Designing a nanobody against a Halomarina DUF7344 protein

The target is a DUF7344 domain-containing protein from Halomarina, possibly a single domain of it.

Target sequence: MTHTSNAATSTARDPETLPLSVAYDLVRDSSRREVVRLLSAHPGPWTVSSLATELAATEAEADAAAVVDEDPHTRAAVRLYHCHLPRFADADVVTFDAETGTVAPGEFLPSLLPLV

Starting nanobody, numbered sequentially along the chain: QVQLVESGGGLVQAGGSLRLSCAASGYTGEPIAMGWFRQAPGKEREGVAAMNLETGGTLYADSVKGRFTISRDKGKNTVYLQMDSLKPEDTATYYCAALEWTPDGDDKLHWGQGTQVTVSS

Here is the predicted structure of the unmutated complex.
């Protein structure tokens, strides 16, 4: 479920654009919308850690009480590494090297930006 | 309870035009995006057009670019799909879809009941 297998299966050949069904799925999460905004404004260089720093700052502003009992950077980094970045990479919205933790804009990042 | 109501479908000859509308109500929050999907018999549902309701940004499937235009009523949760230069391959049931923001951060995707568009040659 962490991969967009249904999108890949349905398009058996290289798509020219990001399918709207995939775009809707990706923008359903507020953290994923923020990642799109960050990468579009500042294409790089990014790592999981540097993205997590930006997401944790945004989450701290929205939920100040959570900061007391948890490490928001670690929480954001785990979600990025295991959930958000693999989903983006499967759709070619980002390039993500899980071994080095490096992240860069992918082919379809501009296609998603109008919906964030 | 969210309700999406499509209207404007019908039978039209190739080269003609139709305008679909979708009115949304019953949101606990405001919708983030609204758009249109379609499903032809024997095919999977595909996205046609979408609009970010906050920014006005739009996205179209390649097969409809230049022929279809998504628009909205300012200040309302209503979107339209103007369909020009219709072709028989545009024949499908057209569904409105809306993405609703939720305080839980797990935003919800809602679907309408669909409206039939049939384009005769």
């Amino acid at each position: 479920m962490t991969h967009t297998s249904n999108a890949a299966t349905s398009t058996a050949r290289d798509p020219e654009t990001l399918p709207l069904s995939v775009a809707y799925d990706l923008v359903r999460d507020s953290s994923r919308r923020e990642v799109v905004r960050l990468l579009s404004a500042h294409p790089g260089p990014w790592t999981v850690s540097s993205l997590a720093t930006e997401l944790a700052a945004t989450e701290a502003e929205a939920d100040a009480a959570a900061v007391v009992d948890e490490d928001p950077h670690t929480r954001a980094a785990v979600r990025l590494y295991h959930c958000h970045l693999p989903r983006f990479a499967d759709a070619d919205v980002v390039t993500f090297d899980a071994e080095t933790g490096t992240v860069a804009p992918g082919e379809f990042l501009p296609s998603l930006l109008p919906l964030v | 309870q969210v309700q999406l109501v499509e209207s404007g479908g019908g039978l039209v000859q190739a080269g003609g035009s139709l305008r679909l509308s979708c009115a949304a109500s019953g949101y606990t929050g405001e919708p983030i995006a609204m758009g249109w999907f379609r499903q032809a018999p024997g095919k999977e549902r595909e996205g046609v057009a979408a609009m970010n309701l906050e920014t006005g940004g739009t996205l179209y499937a390649d097969s409809v670019k230049g022929r279809f235009t998504i628009s909205r009523d300012k200040g309302k949760n209503t979107v339209y799909l103007q369909m020009d230069s219709l072709k028989p391959e545009d024949t499908a049931t057209y569904y409105c879809a809306a993405l609703e923001w939720t305080p839980d951060g797990d935003d919800k995707l809602h679907w309408g009941q669909g409206t039939q568009v049939t384009v005769s040659s």

All structures and outcomes here come from computer predictions of the binding interface, not from measurements.

What does G57M do in the nanobody's CDR2 loop?

Prediction: The mutant ranks worse than the starting design, our first incumbent. Methionine adds a long, oily side chain where glycine has none. Neither version can be placed reliably on the target, so contacts cannot explain the difference, and Gly57 stays.

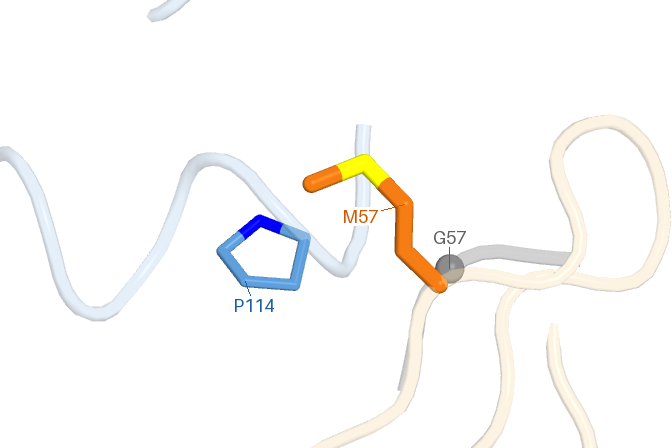
G57M near target Pro114, with the old side chain in gray, the new one in orange and target residues in blue. Here and below, any dashes link polar atoms that lie close in one sampled model; some don't hold up in repeat predictions, and the text doesn't count them.

How does G35R, in CDR1, compare with the incumbent?

Prediction: It ranks lower. Arginine brings bulk and positive charge to a position that had neither. The binding arrangement is uncertain before and after, which leaves the cause open.

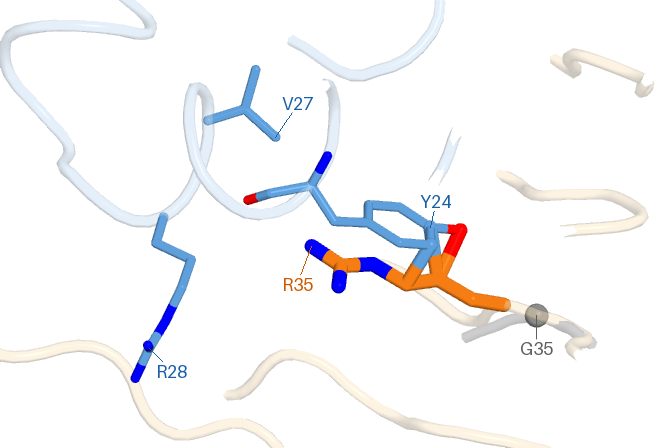
G35R with target Tyr24, Val27 and Arg28.

What happens with L109F, in CDR3?

Prediction: The ranking is essentially unchanged. Phenylalanine replaces one hydrophobic side chain with a larger, aromatic one, and the nanobody still has no dependable position on the target. The starting design remains the incumbent.

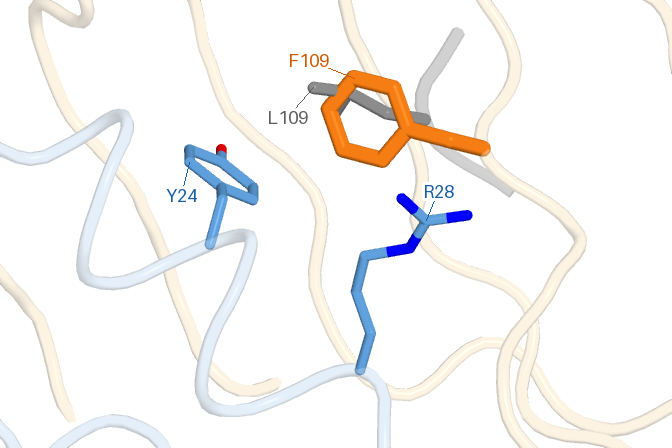
L109F with target Tyr24 and Arg28.

How does L59Y fare in CDR2?

Prediction: This mutation is predicted to impair binding. Tyrosine is longer than leucine and ends in a polar hydroxyl, but with both complexes poorly defined, no particular contact can be blamed. Leu59 is kept.

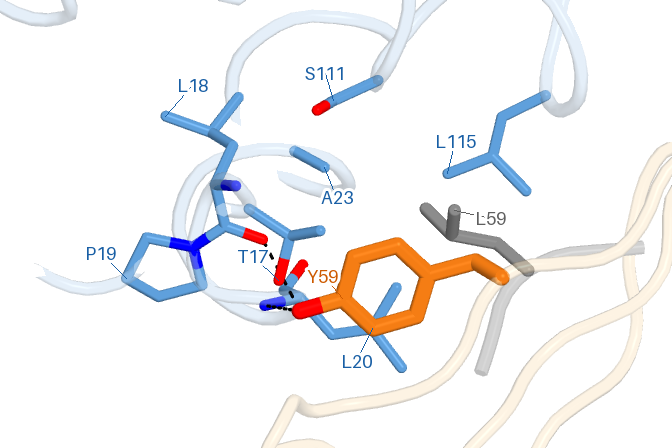
L59Y with target residues including Thr17, Leu20 and Leu115.

What about L109E, which puts a negative charge in CDR3?

Prediction: The mutant ranks far higher and becomes the incumbent. With Leu109 the complex was unresolved. With Glu109 the nanobody takes up a well-defined position, and the new side chain rests against the target's Tyr24 and Arg28. An acid is a natural neighbor for a positively charged arginine, which may explain why glutamate helps where phenylalanine does not, although the contact seen at this stage is packing rather than a salt bridge.

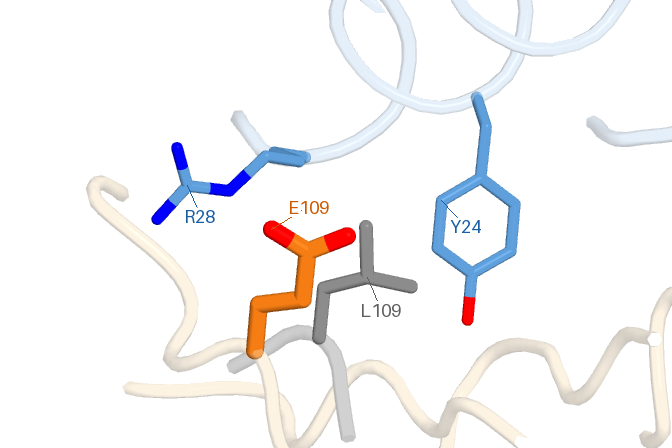
L109E with target Tyr24 and Arg28.

Does I32L, in CDR1, make a difference?

Prediction: It ranks about level with the incumbent. Ile32 lies against the target's Arg33, and Leu32 does the same. The two side chains are isomers, and this contact seems indifferent to where the branch falls. Ile32 stays.

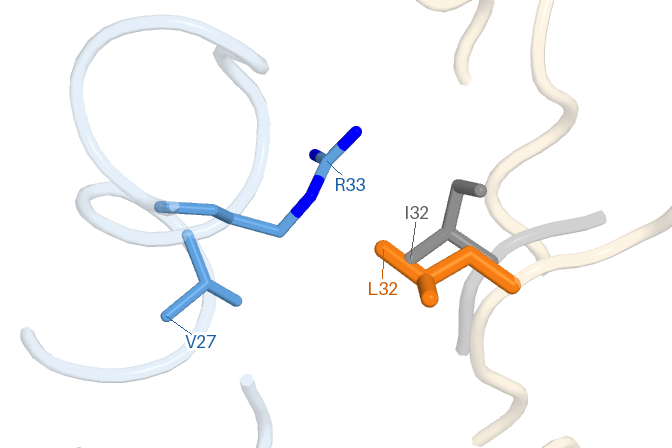
I32L with target Val27 and Arg33.

What is the effect of T58S in CDR2?

Prediction: There is no appreciable change in rank. Thr58 only grazes the target's Pro114, as does serine, which keeps the hydroxyl and drops a methyl group. That methyl apparently contributes little, and the incumbent stands.

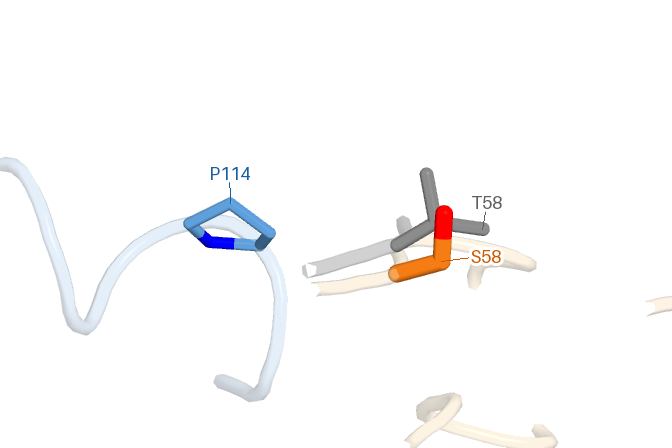
T58S with target Pro114.

What does D106E do in CDR3?

Prediction: It is predicted to improve binding. Asp106 has no consistent partner on the target, whereas Glu106 forms a salt bridge with the target's Arg28. The charge is the same, so the likely advantage is reach, as glutamate is longer by a methylene group. The nanobody's Glu109 loses its contact with target Tyr24, but the mutant still comes out ahead. The incumbent is now L109E/D106E.

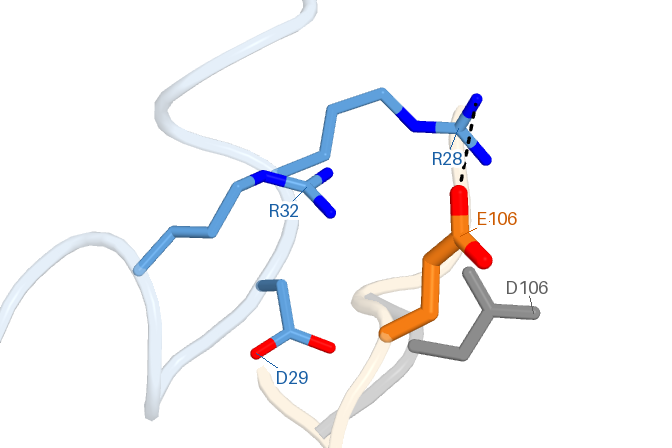
D106E with target Arg28, Asp29 and Arg32.

How does L59W, in CDR2, compare with this incumbent?

Prediction: The mutant ranks far worse. Leu59 nestles against the target's Leu20 and Leu115, a hydrophobic patch well matched to an aliphatic side chain. With tryptophan, the complex can no longer be modelled with confidence. Since tyrosine also ranked lower here, a reasonable inference is that the site has little room for a large ring.

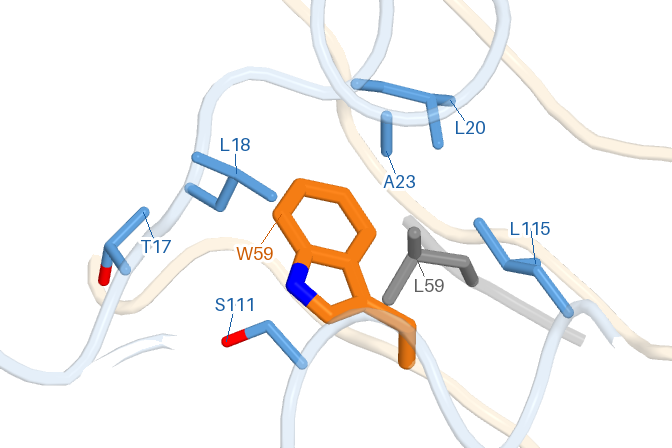
L59W with target residues including Leu20, Ala23 and Leu115.

What happens when CDR3 takes D107I?

Prediction: The rank falls sharply. Asp107 is closely engaged with the target: it rests on Arg28, makes hydrogen bonds with that residue, including a backbone-to-backbone one, and forms a salt bridge with Arg33. Isoleucine cannot pair with a charge, and its branching near the backbone may also disturb the loop. The mutant has no reliable binding arrangement, so Asp107 stays.

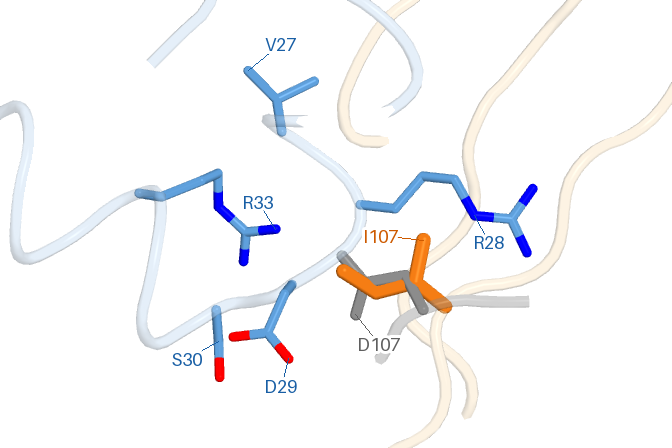
D107I with target residues including Arg28, Ser30 and Arg33.

How about G105Q, also in CDR3?

Prediction: This one ranks about the same as the incumbent. Gly105 skims the target's Arg28, Asp29 and Ser30, while Gln105 lightly brushes Ser30 and Ala60. Elsewhere in the nanobody, Ile32 gains contact with target Arg33, but Glu106 loses its salt bridge to Arg28 and Asp107 loses its backbone-to-backbone hydrogen bond to the same residue. The contacts do not fully explain why the rank holds. The mutation is not carried forward.

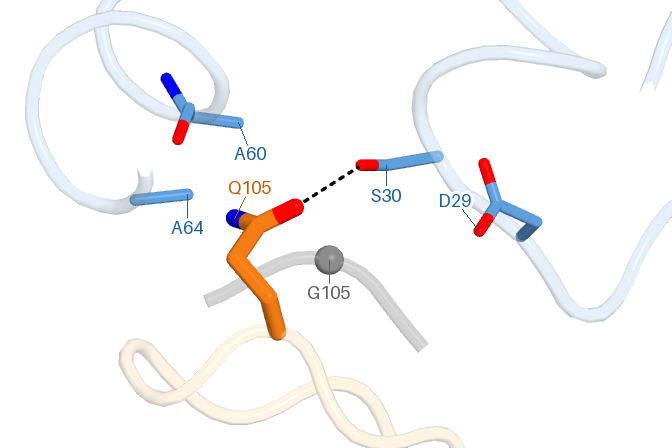
G105Q with target Asp29, Ser30, Ala60 and Ala64.

What does reversing a CDR3 charge with D107K do?

Prediction: Binding is predicted to be severely impaired. Lysine puts a positive charge where Asp107 engaged the target's Arg28 and Arg33, and the nanobody's placement becomes uncertain. Repulsion may contribute, but uncharged isoleucine also ranked far lower. The simplest explanation for both results is the loss of aspartate and the interactions it supports.

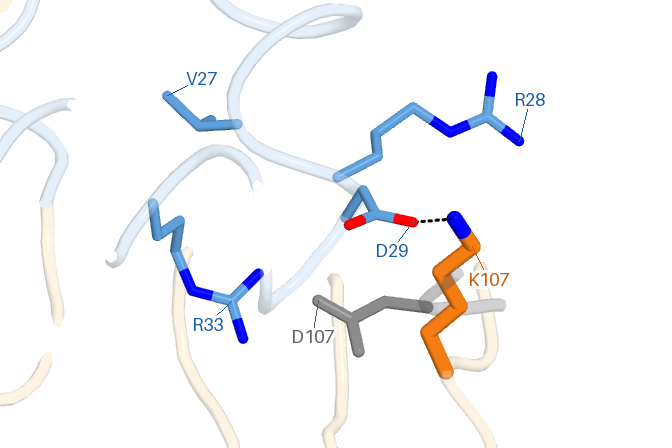
D107K with target Val27, Arg28, Asp29 and Arg33.

Where does G105K, in the same loop, rank?

Prediction: It ranks lower than the incumbent. Glycine's light contacts with target Arg28, Asp29 and Ser30 disappear, and lysine finds no lasting replacement. The nanobody also loses the Glu106 salt bridge and the Asp107 backbone-to-backbone hydrogen bond, both to target Arg28. Glutamine lost those too without dropping in rank, so the difference may lie in lysine's positive charge near an arginine-rich surface, or in the absence of compensating contacts.

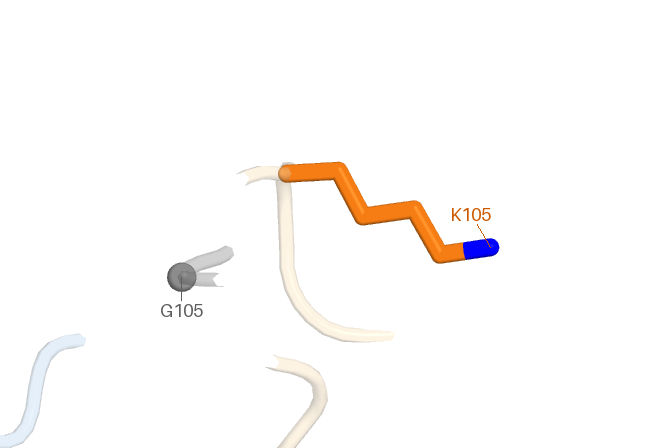
G105K, with the old binder overlaid on the new pose and no target residue near enough to be drawn.

What is the effect of N52W in CDR2?

Prediction: The mutant ranks much lower. Asn52 hydrogen-bonds to the backbone of the target's last residues, Leu115 and Val116, and also sits against Leu115. With tryptophan there is no trustworthy model of the complex. A bulky indole probably cannot reproduce the geometry of the small amide, and it may crowd the end of the target's chain.

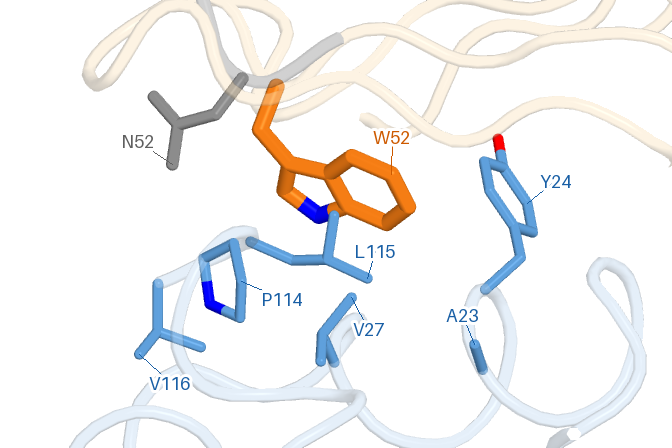
N52W with target residues including Tyr24, Leu115 and Val116.

How does E106Q fare in CDR3?

Prediction: It ranks worse. Glutamine has nearly the shape of glutamate but no charge. The salt bridge with target Arg28 goes, Gln106 makes no persistent contact, and the neighboring Asp107 loses its backbone-to-backbone hydrogen bond with Arg28. Length alone seems insufficient at this position.

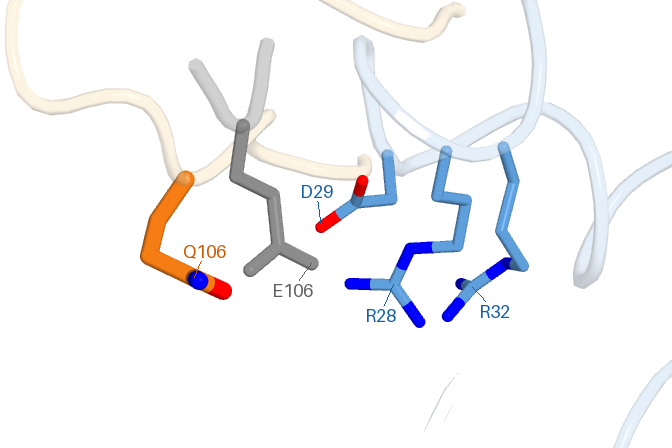
E106Q with target Arg28, Asp29 and Arg32.

What happens with L99E, near the start of CDR3?

Prediction: The mutation is predicted to impair binding. Leu99 lies against the target's Tyr24 and Arg28. Glu99 keeps the Arg28 contact and adds a salt bridge to it, but gives up Tyr24. The nanobody also loses the Glu106 salt bridge, the Asp107 backbone-to-backbone hydrogen bond, and the hydrogen bond from Asn52 to target Val116. The new acid may compete for an arginine that already has partners, while sacrificing useful hydrophobic contact. Leu99 stays.

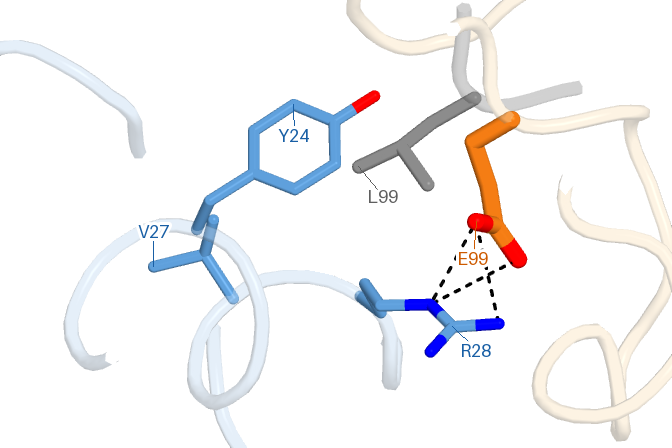
L99E with target Tyr24, Val27 and Arg28.

How does E106N compare with the incumbent?

Prediction: The mutant ranks lower. In place of glutamate's salt bridge, Asn106 makes only glancing contact with the target's Arg28. The variants at this CDR3 position suggest that both charge and reach matter: aspartate has the charge, glutamine has the reach, asparagine has neither, and all rank below glutamate.

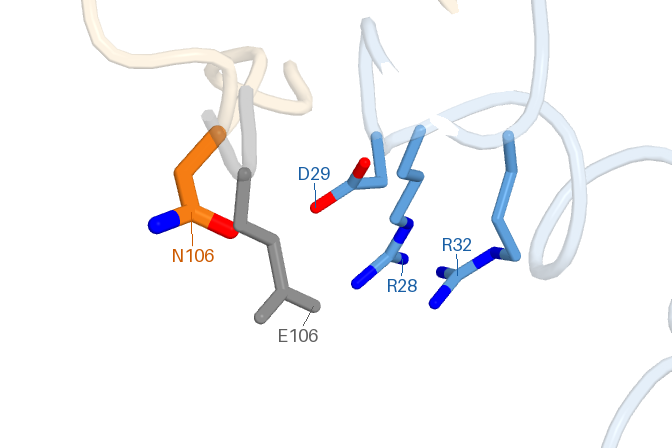
E106N with target Arg28, Asp29 and Arg32.

What does W101Y do in CDR3?

Prediction: It ranks better and becomes the incumbent. Trp101 has only marginal contact with the target's Arg33, and Tyr101 is similarly light against Ser30 and Arg33. Meanwhile, the nanobody's Glu106 and Glu109 end up near target Asp25, a meeting of negative charges that would normally be unfavorable. The smaller ring might let the loop settle differently, but these contact changes do not explain the gain.

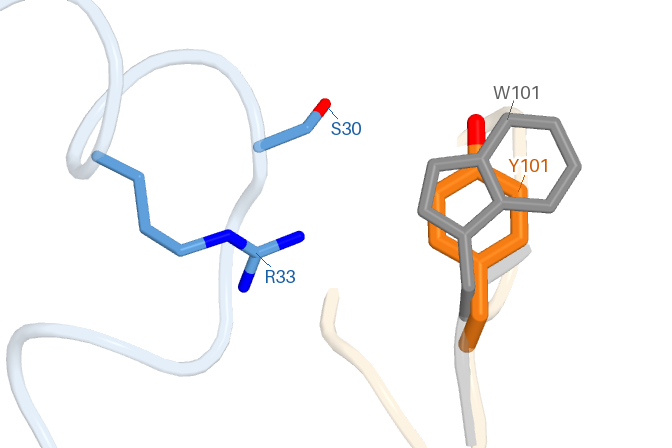
W101Y with target Ser30 and Arg33.

The best design overall is L109E/D106E/W101Y. It ranks far higher than the starting nanobody, and its interface is predicted with confidence.

Final sequence: QVQLVESGGGLVQAGGSLRLSCAASGYTGEPIAMGWFRQAPGKEREGVAAMNLETGGTLYADSVKGRFTISRDKGKNTVYLQMDSLKPEDTATYYCAALEYTPDGEDKEHWGQGTQVTVSS

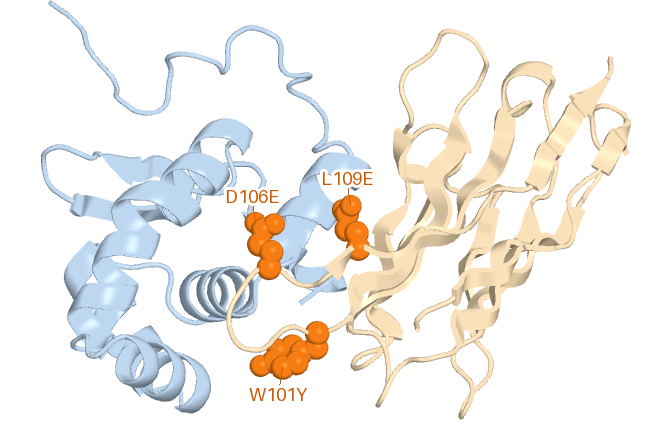
The final complex, with the target in pale blue, the nanobody in pale orange and the side chains that differ from the start as orange spheres.

So what does this target want from a binder? The predictions favor well-placed acids in CDR3, facing a group of target arginines centered on Arg28. In the final model, Glu106 forms salt bridges with Arg28, Arg32 and Arg87, and Glu109 both rests on Arg28 and pairs with its charge. Asp107 hydrogen-bonds to Arg28 and makes a salt bridge with Arg33. Glutamate is the preferred residue among those tried at 106 and 109, and aspartate at 107. There is probably a limit to useful negative charge, since target Asp25 is close by.

The predictions also favor modestly sized hydrophobic side chains against the target's Leu20, Tyr24 and Leu115. The nanobody's Leu59 covers the two leucines, while Leu99 lies against Tyr24 and Arg28. Phe37, Ala50 and Ala97 add further packing around Tyr24, though they were never varied. Among the polar contacts, the small amide of Asn52 holds the backbone at the target's C-terminus, and untested hydrogen bonds link the backbone of Ala98 to target Tyr24 and framework Asp62 to target Thr17.

At the edges, tyrosine is favored over tryptophan at nanobody position 101, and positions 32 and 58 tolerate the conservative swaps tried. The predictions argue against large aromatic rings at 52 and 59, lysine at 105, removing the acid at 106 or 107, and trading Leu99 for another negative charge.